Shaping a minibinder against a Weissella confusa nucleotidyltransferase

Our starting design is a helical minibinder of 89 residues, modelled against one face of a nucleotidyltransferase from Weissella confusa.

The target sequence, which may be a single domain of the enzyme: MIYDVETLTDIIRPIADKYDVKKVVLFGSYAREEATEQSDVDLLYSREGSKVKGLFAREGFRLELEAALGKTVDIIPLEDLEVDYNRQYRGDIVEGIKSSEELLVG

The starting design: MSAKGRLVRELLERLVEEYLRRGGSEKVVRAVFFGGHEDDFARRRFMREVERIIRENPNASIDELVEKAMAPMIRFMDYHERKMKEAAQ

Predicted starting complex, target first:
């Protein structure tokens, strides 16, 4: 199954609401419209003000998203993107985020 | 929650309990597991190990999974303890 943005939004929104996550941004192959059946769903999320604090909650959020989508899900806090950018992060993840994003929630 | 999600959650809870029983830092547990101070690279590495251990041992008891995952748990917690000491400088 390859999701479109509207379907991703409909599935993700109630889970984001459950965890008080105000913003979710799609990036990676789904945002570039290059996803395959085997592609991960790559998401940025706003950690500030959310219930997604600490490893218990973060893994709960990630695994709940995986169960709902039937896909491997990777999540990165938006707040961590600022730190990674300043660390001379290996550029393909950062450049992928900068060059192709799709706001889903928020 | 999925069956995988329930198992992962239970294993993590048991790892925290065992880490503390062995004299691990309650302050570091609070920061990493509840406070949002976990490092993203260290978390991804640790969780990859946890999920690999579950996958490779489909018939293991929770106690056996805990024993197998304690080494990566200790490395993960030691990393964060060092980070917390550096941040206090």
């Amino acid at each position: 199954m390859i999701y479109d943005v509207e379907t991703l939004t409909d599935i993700i929104r109630p889970i984001a609401d459950k965890y008080d996550v105000k913003k979710v941004v799609l990036f990676g192959s789904y945002a570039r419209e290059e996803a395959t059946e085997q592609s991960d769903v790559d998401l940025l999320y706003s950690r500030e003000g959310s219930k997604v604090k600490g490893l218990f909650a973060r893994e709960g959020f990630r695994l709940e998203l995986e169960a709902a989508l039937g896909k491997t899900v990777d999540i990165i806090p938006l707040e961590d993107l600022e730190v990674d950018y300043n660390r001379q992060y290996r550029g393909d993840i950062v450049e992928g985020i900068k060059s192709s994003e799709e706001l889903l929630v928020g | 929650m999925s069956a995988k999600g329930r198992l992962v959650r239970e294993l993590l809870e048991r790892l925290v309990e065992e880490y503390l029983r062995r004299g691990g830092s309650e302050k570091v547990v609070r920061a990493v597991f509840f406070g949002g101070h976990e490092d993203d690279f260290a978390r991804r590495r640790f969780m990859r190990e946890v999920e690999r251990i579950i996958r490779e041992n489909p018939n293991a008891s929770i106690d056996e999974l805990v024993e197998k995952a304690m080494a990566p748990m200790i490395r993960f917690m030691d990393y964060h303890e060092r980070k917390m000491k550096e941040a206090a400088q």

The binder's Leu12, Val16, Phe33, Phe34 and Phe76 gather around the target's Leu55 and Phe56, and the backbone of its second helix hydrogen-bonds to those same residues. Nearby, binder Val8 meets target Leu63. Salt bridges run from the binder's Lys4, Asp40, Arg43, Arg44 and Glu51 to the target's Glu66, Arg58, Glu59, Asp74 and Arg62, respectively.

Every structure here is computed rather than measured, and so is every outcome, which comes from comparing predicted interfaces. Each step changes the binder and is judged against the parent sequence, meaning the best design up to that point.

Step 1. We begin with Phe33Tyr + Phe76Tyr. Both phenylalanines rest against target Leu55, and Phe33 also meets Phe56. The variant ranks worse and is set aside. Tyr33 keeps the side-chain contacts and backbone hydrogen bonds, while Tyr76 only grazes Leu55. Added hydroxyls may be awkward in such nonpolar surroundings, though we cannot tell which change matters more.

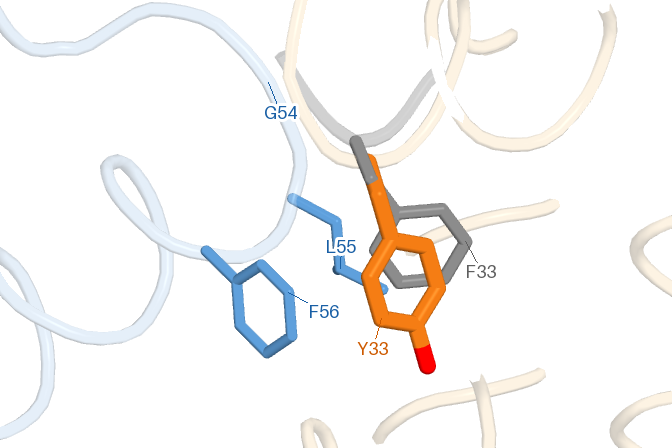
Phe33Tyr beside target Gly54, Leu55 and Phe56, with the old side chain gray, the new one orange and target residues blue, as in all the close-ups. Each close-up shows one of several predicted models, with close polar atoms joined by dashes; the text goes by what most predictions agree on, which may be fewer bonds.

Step 2. Next comes Phe41His + Phe46Asp, in the third helix. Phe41 has no consistent partner on the target, and Phe46 just brushes its Leu55. Predicted binding is much weaker, with no reliable placement of the binder, so the parent stays. One possibility is that these rings support the binder's own fold, which polar replacements would unsettle.

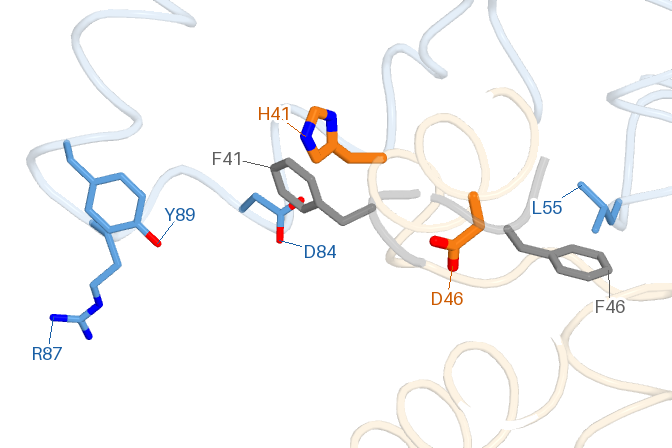
Phe41His + Phe46Asp, with target Leu55, Asp84, Arg87 and Tyr89.

Step 3. Phe33Leu alters, on its own, a residue that meets target Leu55 and Phe56 through both side chain and backbone. Predicted affinity is far lower, and the change is dropped. The complex is too uncertain to read contacts from. Leucine is still hydrophobic, so shape is the likely issue: a shorter, branched side chain may fill this space poorly.

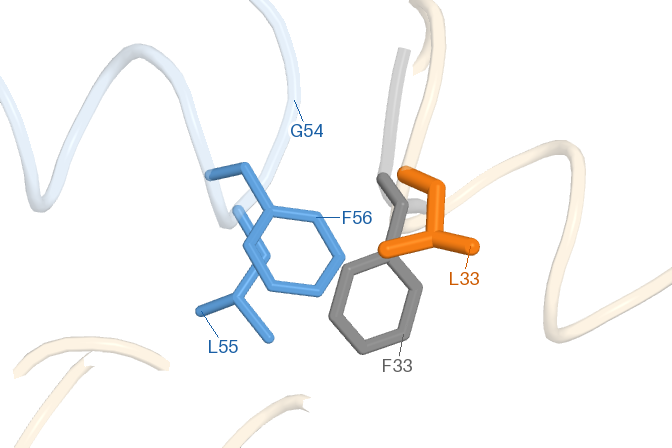
Phe33Leu near target Gly54, Leu55 and Phe56.

Step 4. Leu12Lys + Val16His takes us to the first helix, where Leu12 lies against target Leu55 and Phe56, and Val16 against Phe56. This pair ranks far worse than the parent sequence, which we keep. No convincing bound arrangement emerges. Burying a charge and a polar ring against hydrophobic side chains is probably costly.

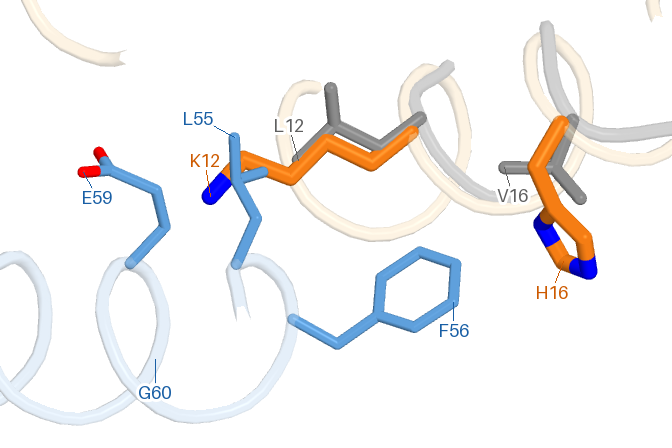
Leu12Lys + Val16His laid onto the earlier design's pose, with target Leu55, Phe56, Glu59 and Gly60.

Step 5. In Phe34Leu + Met47Lys, the outgoing phenylalanine touches target Phe56 and the methionine lies along target Glu59. Predicted binding is far weaker, and neither change is kept. We might imagine lysine pairing with Glu59, but there is no trustworthy pose to check. Losing an aromatic contact or adding a charge could each be responsible.

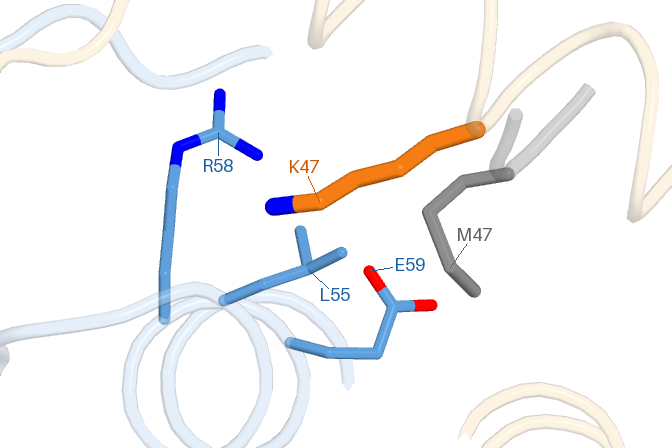
Met47Lys with target Leu55, Arg58 and Glu59.

Step 6. Now consider Phe33Pro + Arg43Lys. Phe33 hydrogen-bonds to the target's backbone at Leu55 and Phe56; Arg43 lies against target Leu55 and Arg58 and pairs with Glu59. The design ranks far worse, cannot be placed with confidence, and is discarded. Proline is the natural suspect, since it lacks a backbone NH and distorts helices, but the lysine is not tested separately.

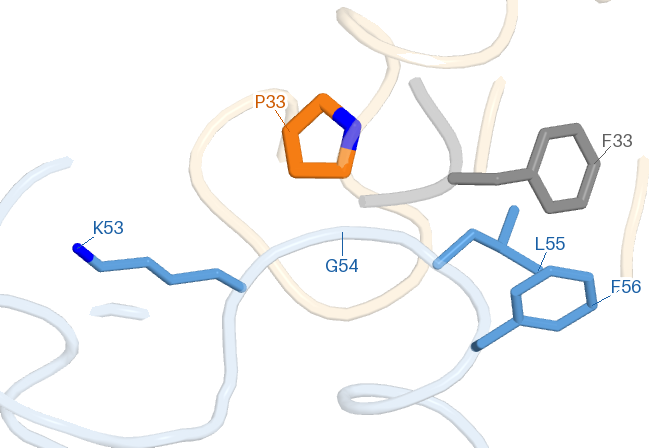
Phe33Pro laid onto the earlier design's pose, near target Lys53, Gly54, Leu55 and Phe56.

Step 7. With Gly5Ala + Asp63Glu, we change a glycine that skims target Leu63 and an aspartate with no regular target contact. Predicted affinity is higher, and this becomes the parent sequence. Ala5 now settles against Leu63, while the binder's Glu63 still has no partner. The added methyl plausibly fills a small gap, although both changes also favor helix formation and either could contribute.

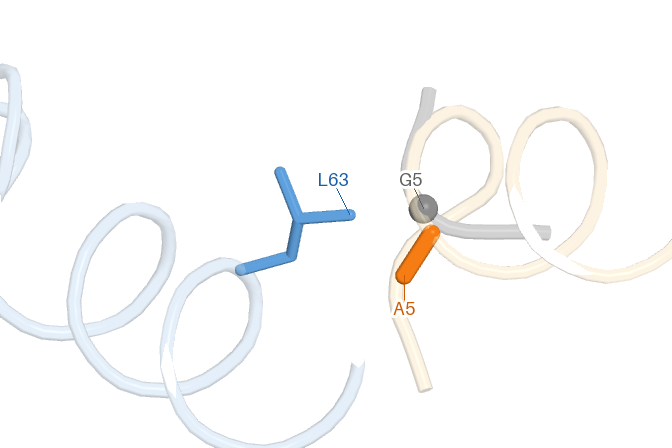
Gly5Ala next to target Leu63.

Step 8. Asp78Asn removes a charge from the fourth helix, at a position that does not engage the target. The ranking is about the same, so Asp78 stays. Asparagine finds no partner either, suggesting that this charge matters little to the interface.

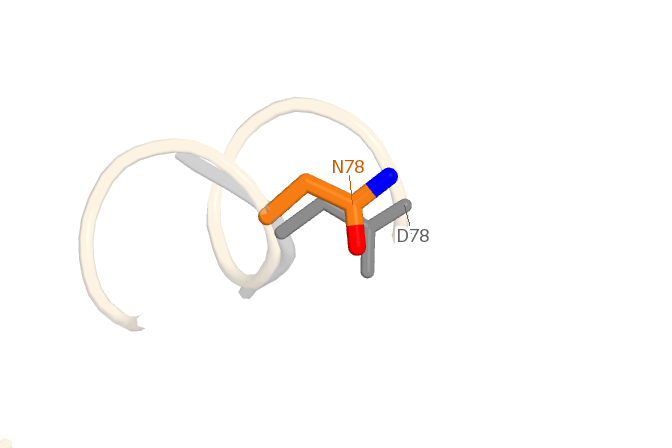
Asp78Asn, with no target residue close enough to draw.

Step 9. Arg44Asn + Glu51Trp replaces the partners of target Asp74 and Arg62; Glu51 also sits near the like charges of target Glu59 and Glu66. Predicted binding is weaker, and the parent stands. Both salt bridges disappear, and Asn44 only brushes target Arg58. Trp51 reaches target Leu63, but binder Val8 loses its contact there. The new packing apparently fails to repay what is lost.

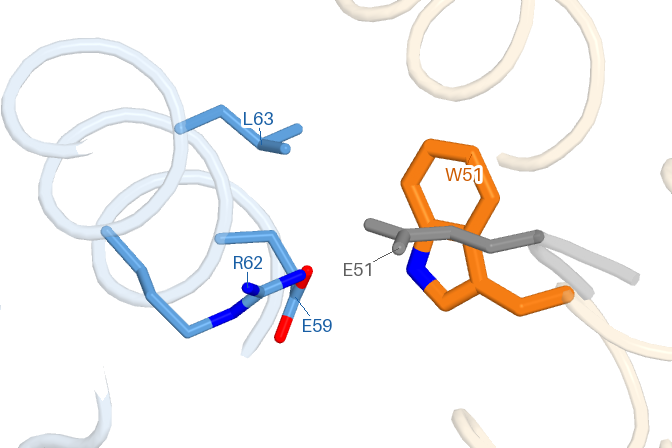
Glu51Trp with target Glu59, Arg62 and Leu63.

Step 10. Arg45Ile changes a third-helix residue that has no lasting contact with the target. It ranks better, and we carry it forward. Ile45 makes no such contact either, but its neighbors shift. Binder Glu38 meets target Arg47 and hydrogen-bonds to the backbone of Gly54, binder Asp40 reaches target Pro77, and binder Arg43 no longer has its charge close to target Arg58. The benefit seems indirect, perhaps through how this helix sits.

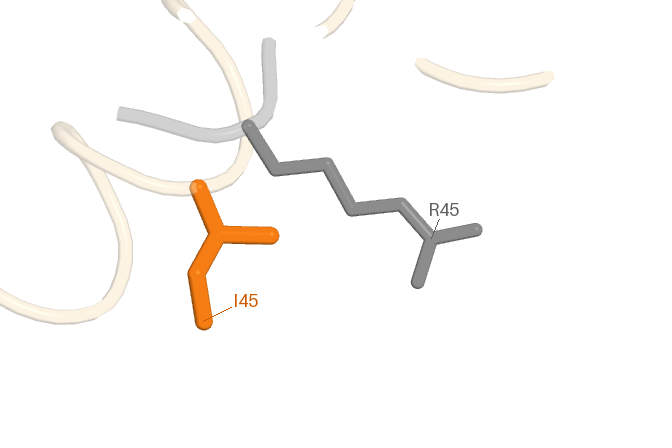
Arg45Ile, with no target residue near enough to show.

Step 11. Then we have Arg44Tyr + Met47Glu. Arg44 pairs with target Asp74 while lying near Arg58, and Met47 now touches target Leu55 and Glu59. Predicted affinity drops sharply, leaving the parent in place. Without a dependable pose we can only infer why: a salt bridge is given up, and an acid would land beside the target's acidic Glu59.

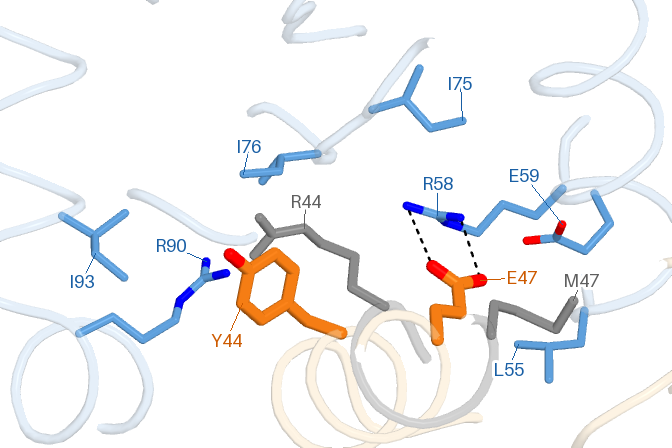
Arg44Tyr + Met47Glu, with target residues including Leu55, Arg58, Glu59, Ile75 and Ile76.

Step 12. Arg14Lys + Arg21Lys swaps two first-helix residues, neither of them engaged with the target. Predicted binding is essentially unchanged, and we retain the arginines. The lysines also stay clear of the target and preserve the charge, which probably explains the indifference.

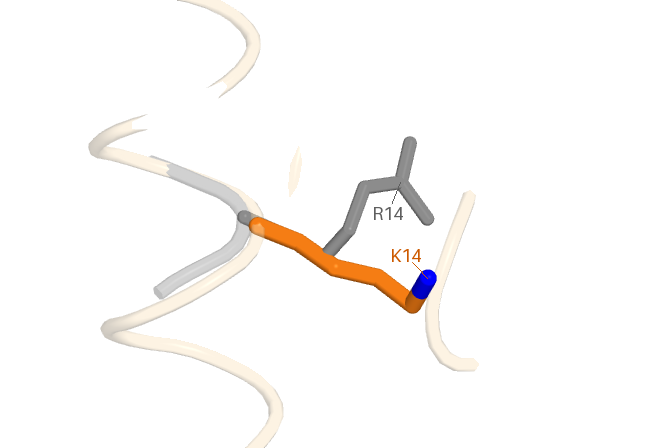
Arg14Lys, with no target residue within drawing range.

Step 13. Phe41Leu replaces a ring that, in this parent, only grazes target Asp80 and Arg90. The result ranks worse and is not adopted. Leu41 has no steady partner. The binder's Glu38 and Asp40 lose hydrogen bonds to target Gly54 and Asp80, and its Arg43 loses contact with Gly54. The ring may therefore help position its neighbors, despite touching so little itself.

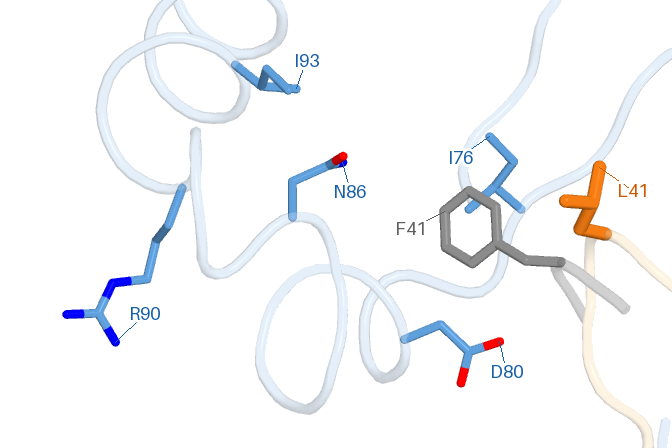
Phe41Leu with target Ile76, Asp80, Asn86, Arg90 and Ile93.

Step 14. Leu12Val shortens a side chain that currently spans target Leu55, Phe56 and Glu59. Predicted affinity is much lower, so leucine remains. Val12 reaches only Phe56. Being hydrophobic is evidently not enough here; the position appears to need leucine's reach, and valine is also less comfortable in a helix.

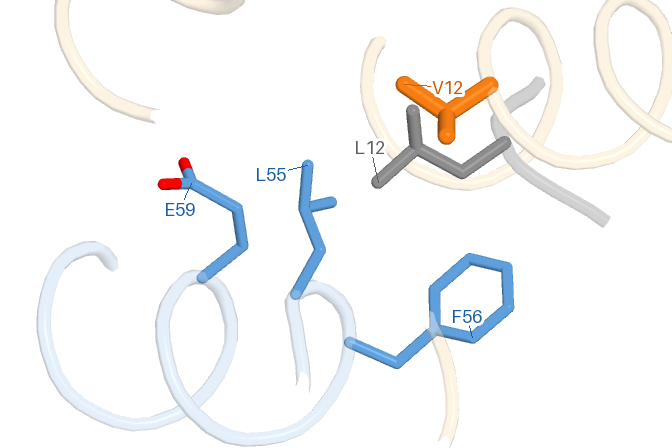
Leu12Val facing target Leu55, Phe56 and Glu59.

Step 15. Phe33Met returns us to the residue whose ring and backbone both meet target Leu55 and Phe56. It ranks about level with the parent sequence, and Phe33 is retained. Methionine preserves the packing and backbone hydrogen bonds, although binder Asp40 loses its hydrogen bond to target Asp80. So a ring is not required. A long, flexible, nonpolar chain can apparently fit where branched leucine could not.

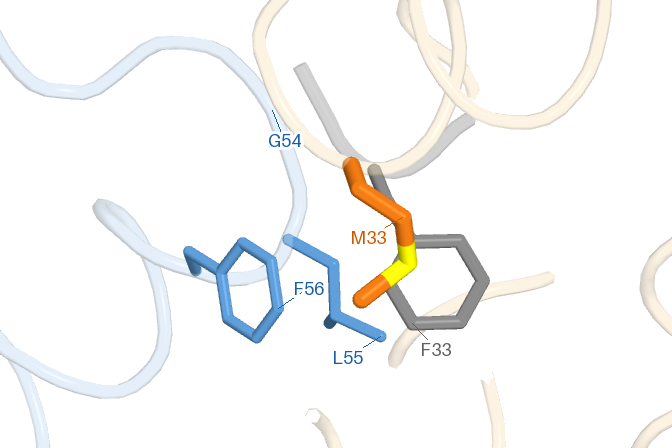
Phe33Met alongside target Gly54, Leu55 and Phe56.

Step 16. Take Lys4Met + Arg9Tyr. Lys4 lies against target Leu63 and forms a salt bridge with Glu66, while Arg9 rests on target Phe56. Predicted binding is far weaker, and both changes are rejected. Met4 disengages. Tyr9 touches target Phe56 and Gly60 and hydrogen-bonds to their backbone, but binder Leu12 loses target Leu55, and binder Asp40 loses its packing against Arg58. The missing salt bridge and a displacement by the tyrosine are both plausible causes.

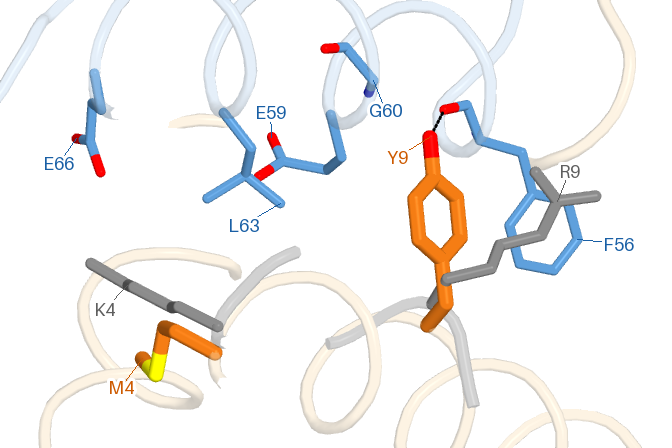
Lys4Met + Arg9Tyr with target Phe56, Glu59, Gly60, Leu63 and Glu66.

Step 17. Arg44Ala + Glu51Ala trims the side chains that pair with target Asp74 and Arg62. This ranks far worse, and the parent is unchanged. Ala44 makes only glancing contact with target Arg58, and Ala51 has no stable partner. Together with step 9, this suggests that at least one of these salt bridges is valuable, despite the like charges nearby.

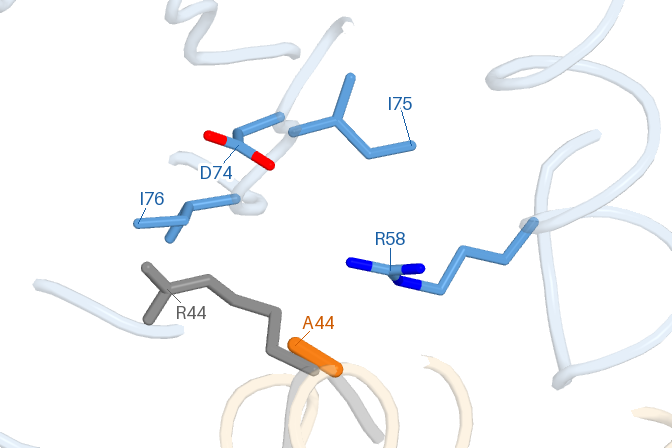
Arg44Ala with target Arg58, Asp74, Ile75 and Ile76.

Step 18. In Arg43Ile + Arg48Lys, Arg43 starts against target Gly54, Leu55 and Arg58, and Arg48 just reaches target Asp74. Predicted affinity is higher, and both changes are kept. Ile43 holds on to Leu55 and Arg58, while Lys48 makes no regular contact. Binder Glu38 settles against target Gly54 and leaves Arg47; binder Asp40 loses its hydrogen bond to Asp80, and Met47 its contact with Leu55. Isoleucine may supply the packing without a positive charge beside Arg58, but the two changes are not separated.

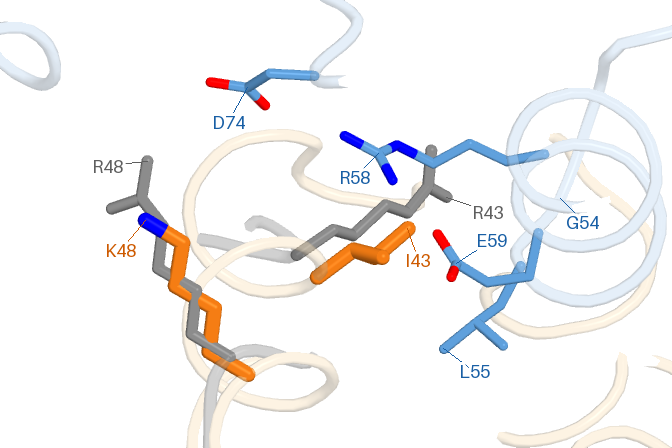
Arg43Ile + Arg48Lys with target Gly54, Leu55, Arg58, Glu59 and Asp74.

The best design overall carries Gly5Ala + Arg43Ile + Arg45Ile + Arg48Lys + Asp63Glu. It ranks far better than the start, and its interface is predicted with confidence.

The final sequence: MSAKARLVRELLERLVEEYLRRGGSEKVVRAVFFGGHEDDFAIRIFMKEVERIIRENPNASIEELVEKAMAPMIRFMDYHERKMKEAAQ

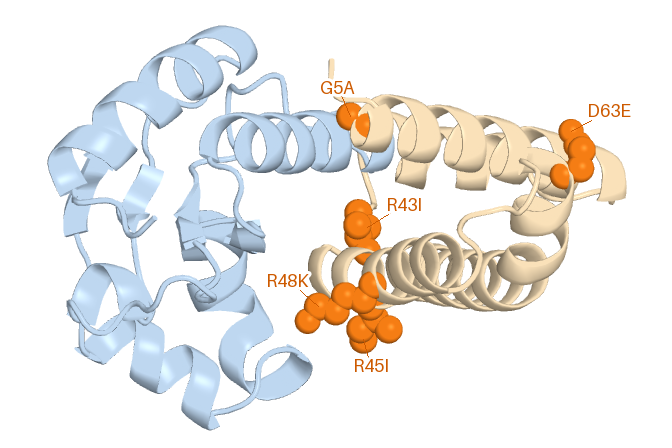
The whole final complex, with the target pale blue, the binder pale orange and the side chains that differ from the start as orange spheres.

So what does this target want? The predictions favor a close-fitting hydrophobic cradle around its Leu55 and Phe56, supported by backbone hydrogen bonds from binder positions 32 and 33. They prefer leucine to valine at binder position 12, and phenylalanine or methionine to leucine at 33. Phe34, Phe46 and Phe76 complete the cradle, though these are changed only in pairs.

At the edges, the favored design sets Ala5 and Val8 against target Leu63, and Ile43 against target Leu55 and Arg58. It keeps Met47 beside target Glu59, and complementary charges from the binder's Lys4, Asp40, Arg44 and Glu51 to the target's Glu66, Arg58, Asp74 and Arg62. Phe41 and Ile45 are also preferred, apparently for their effects on neighboring residues.

The predictions argue against shrinking the central side chains, putting polar groups or proline into the cradle, placing a charge at binder position 47, and giving up salt bridges for nonpolar contact. Several of those warnings rest on paired changes, and all await an experiment.